Client: My target is a DUF4274 domain-containing protein from Flavobacteriales: MEESQIIELANKKIIDFAESQNPKVWHQMTMDWNWDSEYNFLDWLINNPKTDRATILMIYWKSSPSHGFKNKILLEERYTNNFYNNQNIYFNPKDDEGDDWTEYNKDGAFEIPKIMFTLLEGEHIEYPNGYIEGIPEKLFYEIEELYE

The starting minibinder is: GTVEEVGGYRKKTLIVNVNGKHAALVEVWENEDEVTMIVRVVPKKQAQSVEIQKLLGLFTIPLSDEEMAAYRRNPFREIRRIAELSVAEVEAR

Here is the predicted structure of the unmutated complex.
């Protein structure tokens, strides 16, 4: 099986799992996600109006916005213009498990709108157990076996 | 991850998130005859940053014939295995 076909199948498996879950689980998957990943889960979240605004804000800041990234403008517009319907989860870009993402984004060429600096109140979500790079452990190994 | 051709080698560069605290930046240098992995263990939060990374460990691992056969069968599994061993070595200190 060609690598592109494997990635397409893996994407389907990951999205099918996500569709069976809820925005809290999506946030947890994002907390553990590998930003070097070839999979389209983060793009799926960005395009889903049910994704919690805290998850979107986390994606934004983890994507190094002062240095630019593919969906930066789209994310800013959708976040500002109420595309995302849920705001139930806590996220503070200045203290994400001890990281201050705003500090890591002071030296880039791209502007960051003020709204992106405002923390979001809500439920504090615990880091997930039983996941590998944001994918449930069993599903991760199933996907890994496709590369044999 | 990224792939480029350098001096008759295929160079792959990728990030492996080993656990909640540590990641491995893996360079794979391969041709028909050999595979070498260069693994830099860093804090997970710095693996995605353009900031200067805090290097916790550096491992240069030429693959044995058995390891190279395993790599050819499933590169992703072998890369992760090596990354996990490298992180475990750093964490055992």
């Amino acid at each position: 099986m060609e690598e592109s076909q494997i990635i397409e199948l893996a994407n389907k498996k990951i999205i099918d799992f996500a569709e069976s879950q809820n925005p809290k689980v999506w946030h947890q998957m994002t907390m553990d996600w590998n930003w070097d990943s070839e999979y389209n889960f983060l793009d799926w979240l960005i395009n889903n109006p049910k994704t919690d605004r805290a998850t979107i804000l986390m994606i934004y800041w983890k994507s190094s916005p002062s240095h630019g990234f593919k969906n930066k403008i789209l994310l800013e517009e959708r976040y500002t213009n109420n595309f995302y319907n849920n705001q139930n989860i806590y996220f503070n870009p200045k203290d994400d498990e001890g990281d201050d993402w705003t500090e890591y984004n002071k030296d880039g060429a791209f502007e960051i709108p003020k709204i992106m600096f405002t923390l979001l109140e809500g439920e504090h979500i615990e880091y997930p157990n039983g996941y590998i790079e944001g994918i449930p452990e069993k599903l991760f190994y199933e996907i890994e076996e496709l590369y044999e | 991850g990224t792939v480029e051709e350098v001096g008759g080698y295929r160079k792959k560069t990728l990030i492996v998130n080993v656990n909640g605290k540590h990641a491995a930046l893996v360079e794979v240098w391969e041709n028909e005859d050999e595979v070498t992995m260069i693994v830099r263990v860093v804090p997970k939060k710095q693996a995605q940053s353009v900031e200067i990374q805090k290097l916790l460990g550096l491992f240069t691992i030429p693959l044995s014939d058995e390891e190279m056969a395993a790599y050819r069968r499933n590169p992703f599994r072998e890369i992760r295995r090596i990354a996990e061993l490298s992180v475990a070595e750093v964490e055992a200190r």

What does the site look like?

Consultant: It is largely acidic. The target's loops present D36, D99 and E133, while a helix presents E144 alongside the aromatic F140 and Y147. Every structure and outcome here comes from computation, with no affinity measured. Each design mutates the best binder so far, which I call the template.

Client: Binder R80, in helix 2, forms a salt bridge with target E133 and rests on F140. Would R80V improve the template?

Consultant: No, it is a large predicted setback. No reliable binding pose emerges, plausibly because valine has neither the charge nor the reach for those contacts.

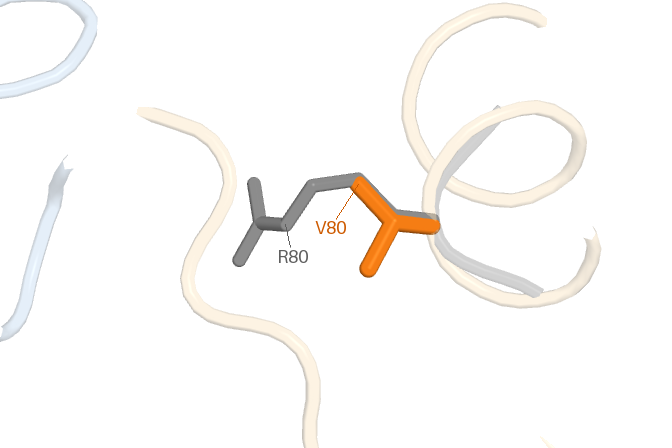
R80V, with the old binder overlaid on the new pose, shows the old side chain in gray and the new in orange, with no target residue (blue in these close-ups) near enough to draw. Only one of the repeated predictions is pictured each time, with dashes for its possible hydrogen bonds; the text follows the consensus of the predictions, so the two can differ.

Client: Does R80P, at the same spot, strengthen the binder's hold?

Consultant: No, predicted binding gets much weaker, and the pose is uncertain. Proline also removes the charge and may distort the helix.

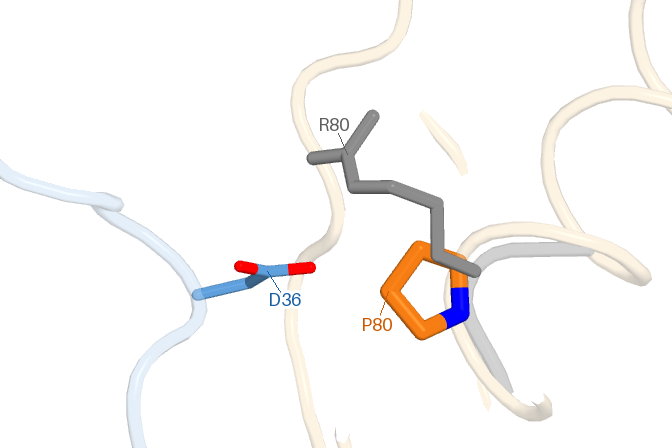
R80P with target D36, the old binder overlaid on the new pose.

Client: Binder V16, in strand 2, only grazes target N34 and E133. Following V16A, how does binding compare?

Consultant: It is predicted to be far worse, with no settled pose. Such faint contacts don't explain that, though valine may support the strand's packing.

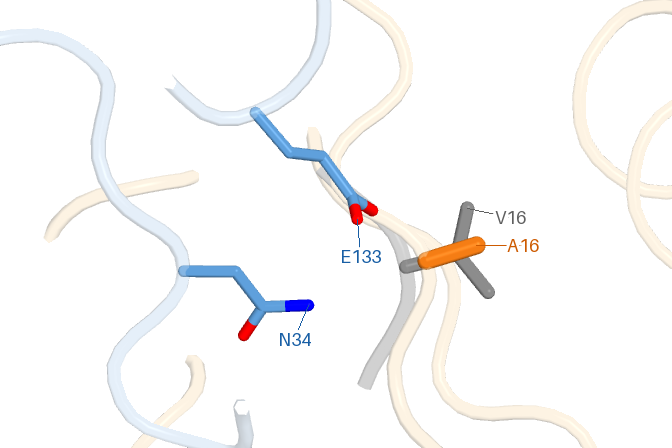
V16A with target N34 and E133.

Client: Binder loop residue N74 hydrogen-bonds to the backbone of target E144 and touches Y147 and E148. Is N74F stronger or weaker?

Consultant: Much weaker, by prediction, and the binder cannot be placed reliably. Phenylalanine's side chain cannot make that hydrogen bond and may be too bulky.

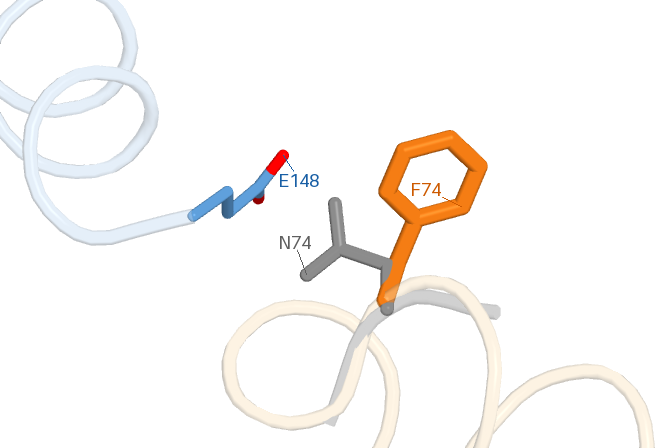
N74F with target E148, the old binder overlaid on the new pose.

Client: Binder loop residue E51 sits near target D107, also negative, while binder R80 pairs with target E133. Is E51L/R80L worse than the template?

Consultant: Yes, it is predicted to bind far worse, with no dependable pose. Losing R80 probably outweighs any relief from repulsion, but this design doesn't separate the two.

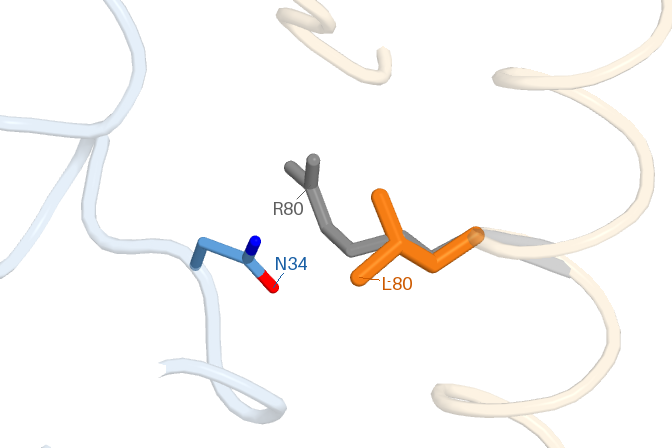
R80L with target N34, the old binder overlaid on the new pose.

Client: Binder K45, in a loop, forms a salt bridge with target D99, as binder R77 in helix 2 does with target E144 and E148. Would K45H/R77H be an improvement?

Consultant: No, a major setback in the prediction, leaving the pose unresolved. Histidine is mostly neutral, so the pair probably reduces attraction to this acidic surface.

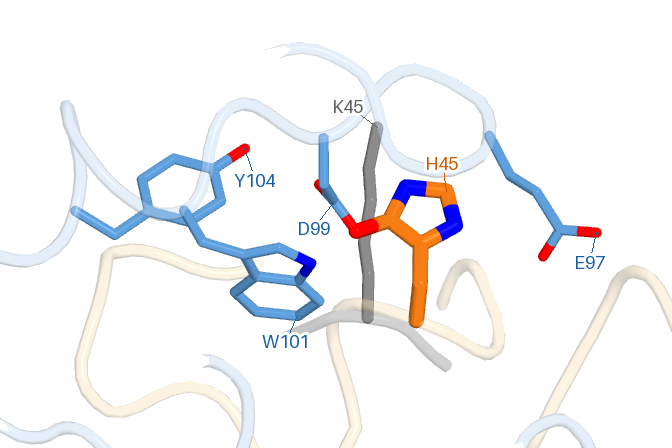
K45H with target E97, D99, W101 and Y104.

Client: Binder F76, in helix 2, lies against target Y147. Does F76A tighten binding?

Consultant: No, computed binding gets much weaker, and no clear pose remains. Alanine likely leaves a gap where the two rings met.

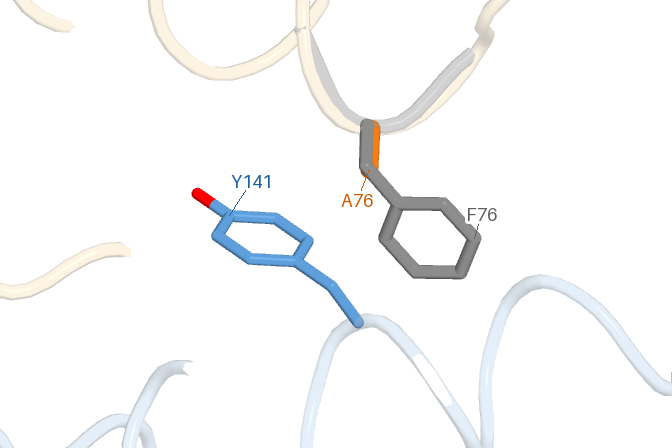
F76A with target Y141, the old binder overlaid on the new pose.

Client: Binder loop residue S49 has no consistent target contact. How does S49F compare with the template?

Consultant: It is predicted to bind better. F49 nestles against target K62, S64, W101 and Y104, apparently covering a partly aromatic patch beyond serine's reach. This design becomes the template.

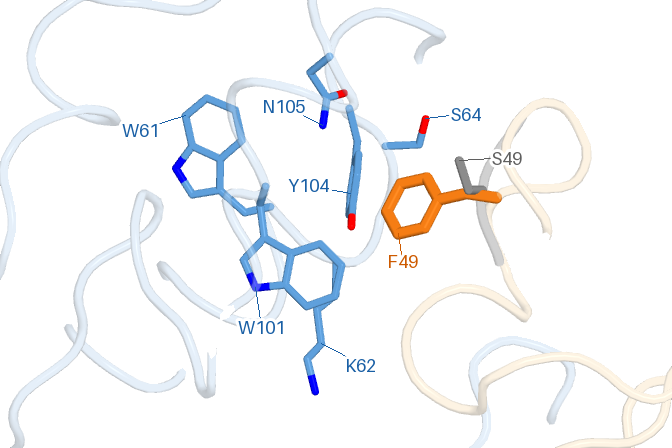
S49F with target W61, K62, S64, W101, Y104 and N105.

Client: Binder loop residue Q48 touches target W35, and binder N74 bonds to the backbone of target E144. Stronger or weaker with Q48R/N74M?

Consultant: Far weaker, as modelled, without a trustworthy pose. Loss of N74's hydrogen bond would fit the N74F result, but Q48R may contribute too.

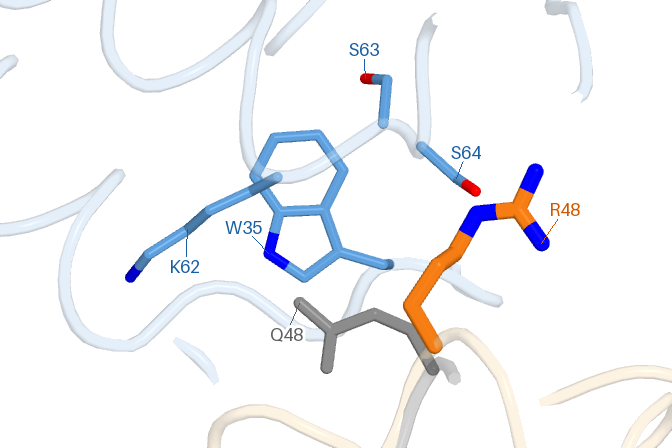
Q48R with target W35, K62, S63 and S64.

Client: Binder K45 now touches target W101 besides pairing with D99. Does K45V make a worse binder?

Consultant: No, predicted binding is about the same. V45 contacts target D99, W101 and Y104, perhaps offsetting the loss of the salt bridge and of binder F49's contact with target K62. The template keeps K45.

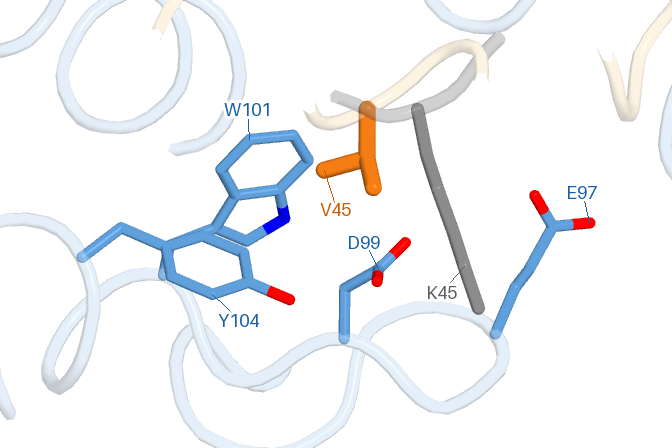
K45V with target E97, D99, W101 and Y104.

Client: Binder I15, in strand 2, hydrogen-bonds through its backbone to target N34 and D36, while binder F49 covers the patch around target W101. Would I15R/F49P improve things?

Consultant: No, it is a severe predicted setback, with the binder's placement in doubt. Proline removes the aromatic ring and arginine may disturb the strand; either could be responsible.

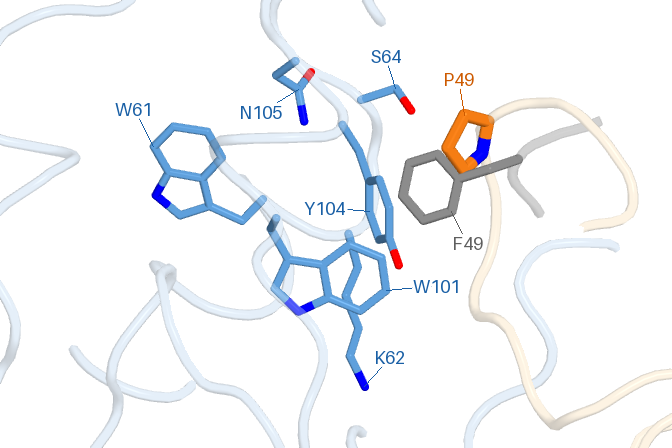
F49P with target W61, K62, S64, W101, Y104 and N105.

Client: Binder loop residue G20 makes no lasting contact, and binder R77 now pairs with target E144, E145 and E148. Does G20R/R77K strengthen the hold?

Consultant: Yes, predicted binding strengthens. R20 forms a salt bridge with target E97 and leans on Y127. K77 loses the salt bridges but still touches target E144, and binder F76 gains contact with target F140 and E144. The new charge pair may drive the gain, though this design alone cannot tell us. Both mutations enter the template.

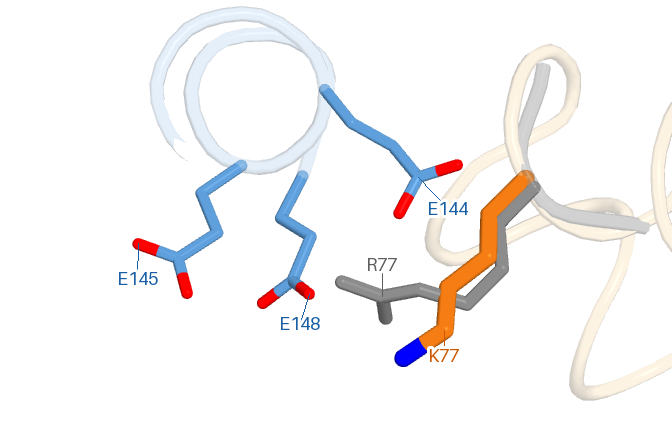
R77K with target E144, E145 and E148.

Client: Binder loop residue I52 touches target Y104. Following I52Y, how does binding compare?

Consultant: It is expected to be better. Y52 keeps that contact and hydrogen-bonds to target D107 and the E103 backbone. Its hydroxyl seems to repay two losses: binder K44's salt bridge with target D32 and binder K45's bond to the backbone of target D96. Y52 is carried forward.

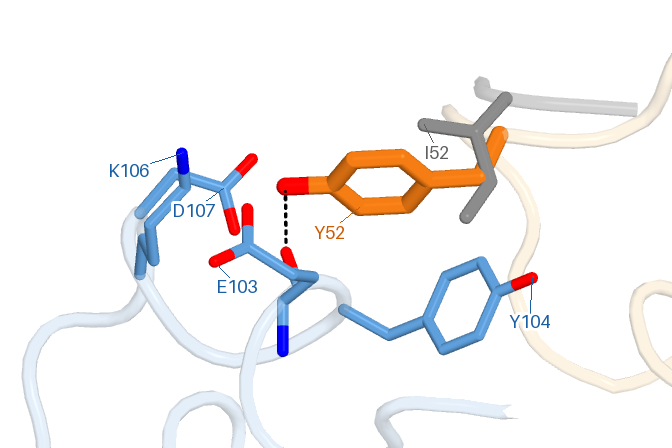
I52Y with target E103, Y104, K106 and D107.

Client: Binder I15 has those backbone bonds to target N34 and D36, and binder R73, in helix 1, just brushes target Y147 and E148. Is I15P/R73Y stronger or weaker?

Consultant: Much weaker in the prediction. Y73 gains a hydrogen bond to target E148, but binder P15 and G1 both lose theirs to target D36. Proline lacks a backbone NH, making it the likelier cause, although it isn't tested alone.

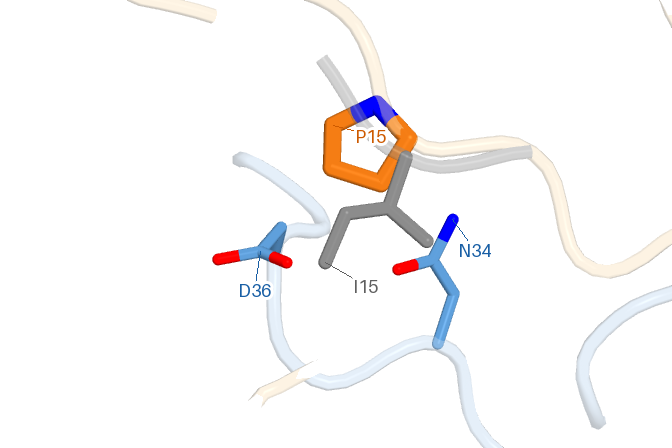
I15P with target N34 and D36.

Client: Binder N17, in strand 2, bonds to the backbone of target W33 and contacts N34 and E133. Binder T60, in strand 5, has no stable contact. Is N17L/T60V worse?

Consultant: No, it is modelled to bind about equally. L17 loses the W33 bond but keeps its packing and its backbone bond to target E133, which may suffice. V60 stays uninvolved, and salt bridges appear from binder K44 and K77 to target D32 and E145, respectively. The template is unchanged.

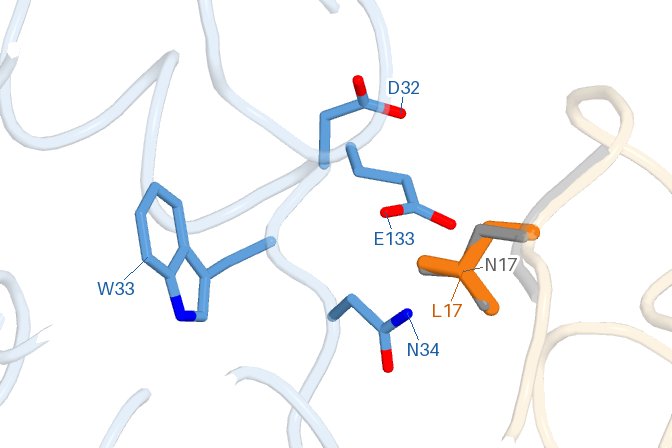
N17L with target D32, W33, N34 and E133.

Client: Binder R80 still meets target E133 and F140. Would switching to R80A help?

Consultant: No, that is a predicted setback. A80 has no regular target contact, although binder K45 regains its bond to target D96. As with the other replacements, the missing charge and reach probably matter.

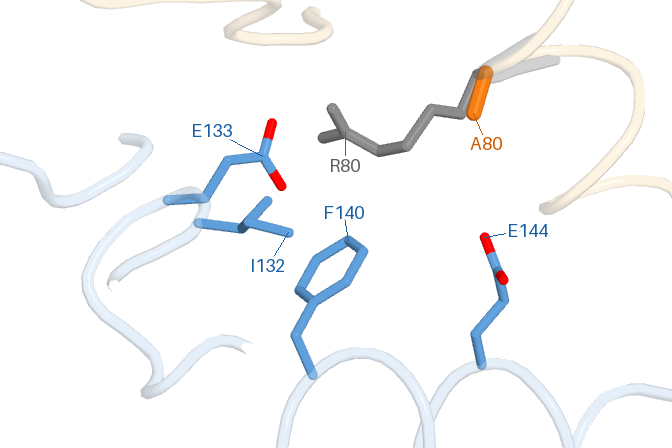
R80A with target I132, E133, F140 and E144.

Client: Binder K77 rests against target E144. Does reverting it with K77R strengthen binding?

Consultant: No, predicted binding stays roughly where it was, despite renewed salt bridges with target E144 and E148. Either positive residue seems to serve, which points to G20R as the source of the earlier gain. The template keeps K77.

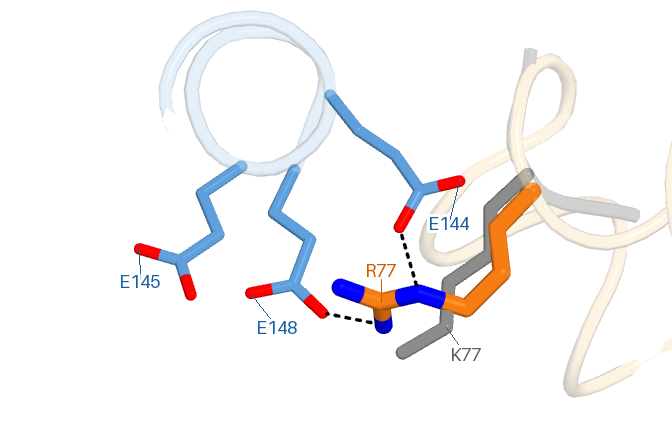
K77R with target E144, E145 and E148.

Client: Binder F76 lies against target F140, E144 and Y147, with binder K77 also on E144. How does F76N/K77E compare?

Consultant: It is predicted to bind worse. N76 hardly reaches the target, E77 sits near the negative target residues E144 and E148, and binder N74 loses contact with target Y147. Lost packing and repulsion may both contribute.

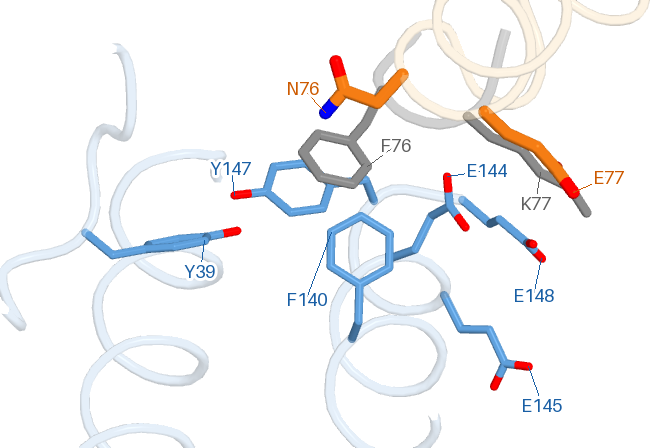
F76N/K77E with target Y39, F140, E144, E145, Y147 and E148.

Client: Which design ranks highest overall?

Consultant: G20R/S49F/I52Y/R77K, which is predicted to bind far better than the start and has a confidently modelled interface: GTVEEVGGYRKKTLIVNVNRKHAALVEVWENEDEVTMIVRVVPKKQAQFVEYQKLLGLFTIPLSDEEMAAYRRNPFKEIRRIAELSVAEVEAR

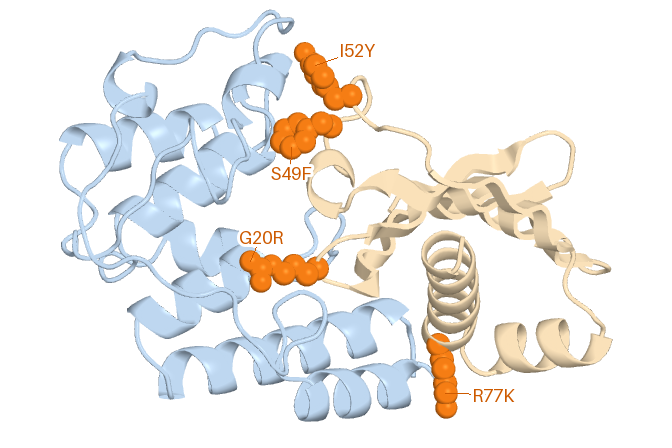
The final complex, with the target pale blue, the binder pale orange and side chains that differ from the start as orange spheres.

Client: So what does this target want from a binder?

Consultant: The predictions favor positive side chains that reach its acids, and rings against its aromatic patches. In the binder, that means R80 for target E133 and probably R20 for target E97. It also means F49 against target W101 and Y104, F76 against target F140 and Y147, and Y52, which adds hydrogen bonds to its packing on target Y104.

They also favor keeping binder V16, the small polar N74, and the backbone bonds from I15 to target N34 and D36. There is more freedom at binder 77, which accepts lysine or arginine, at 45, which accepts valine, and apparently at 17, which accepts leucine alongside T60V.

They argue against replacing binder R80 with an uncharged residue or shrinking F76. On the less certain evidence of paired mutations, they also disfavor proline at binder 15 or 49, and a negative charge at 77 facing the target's glutamates.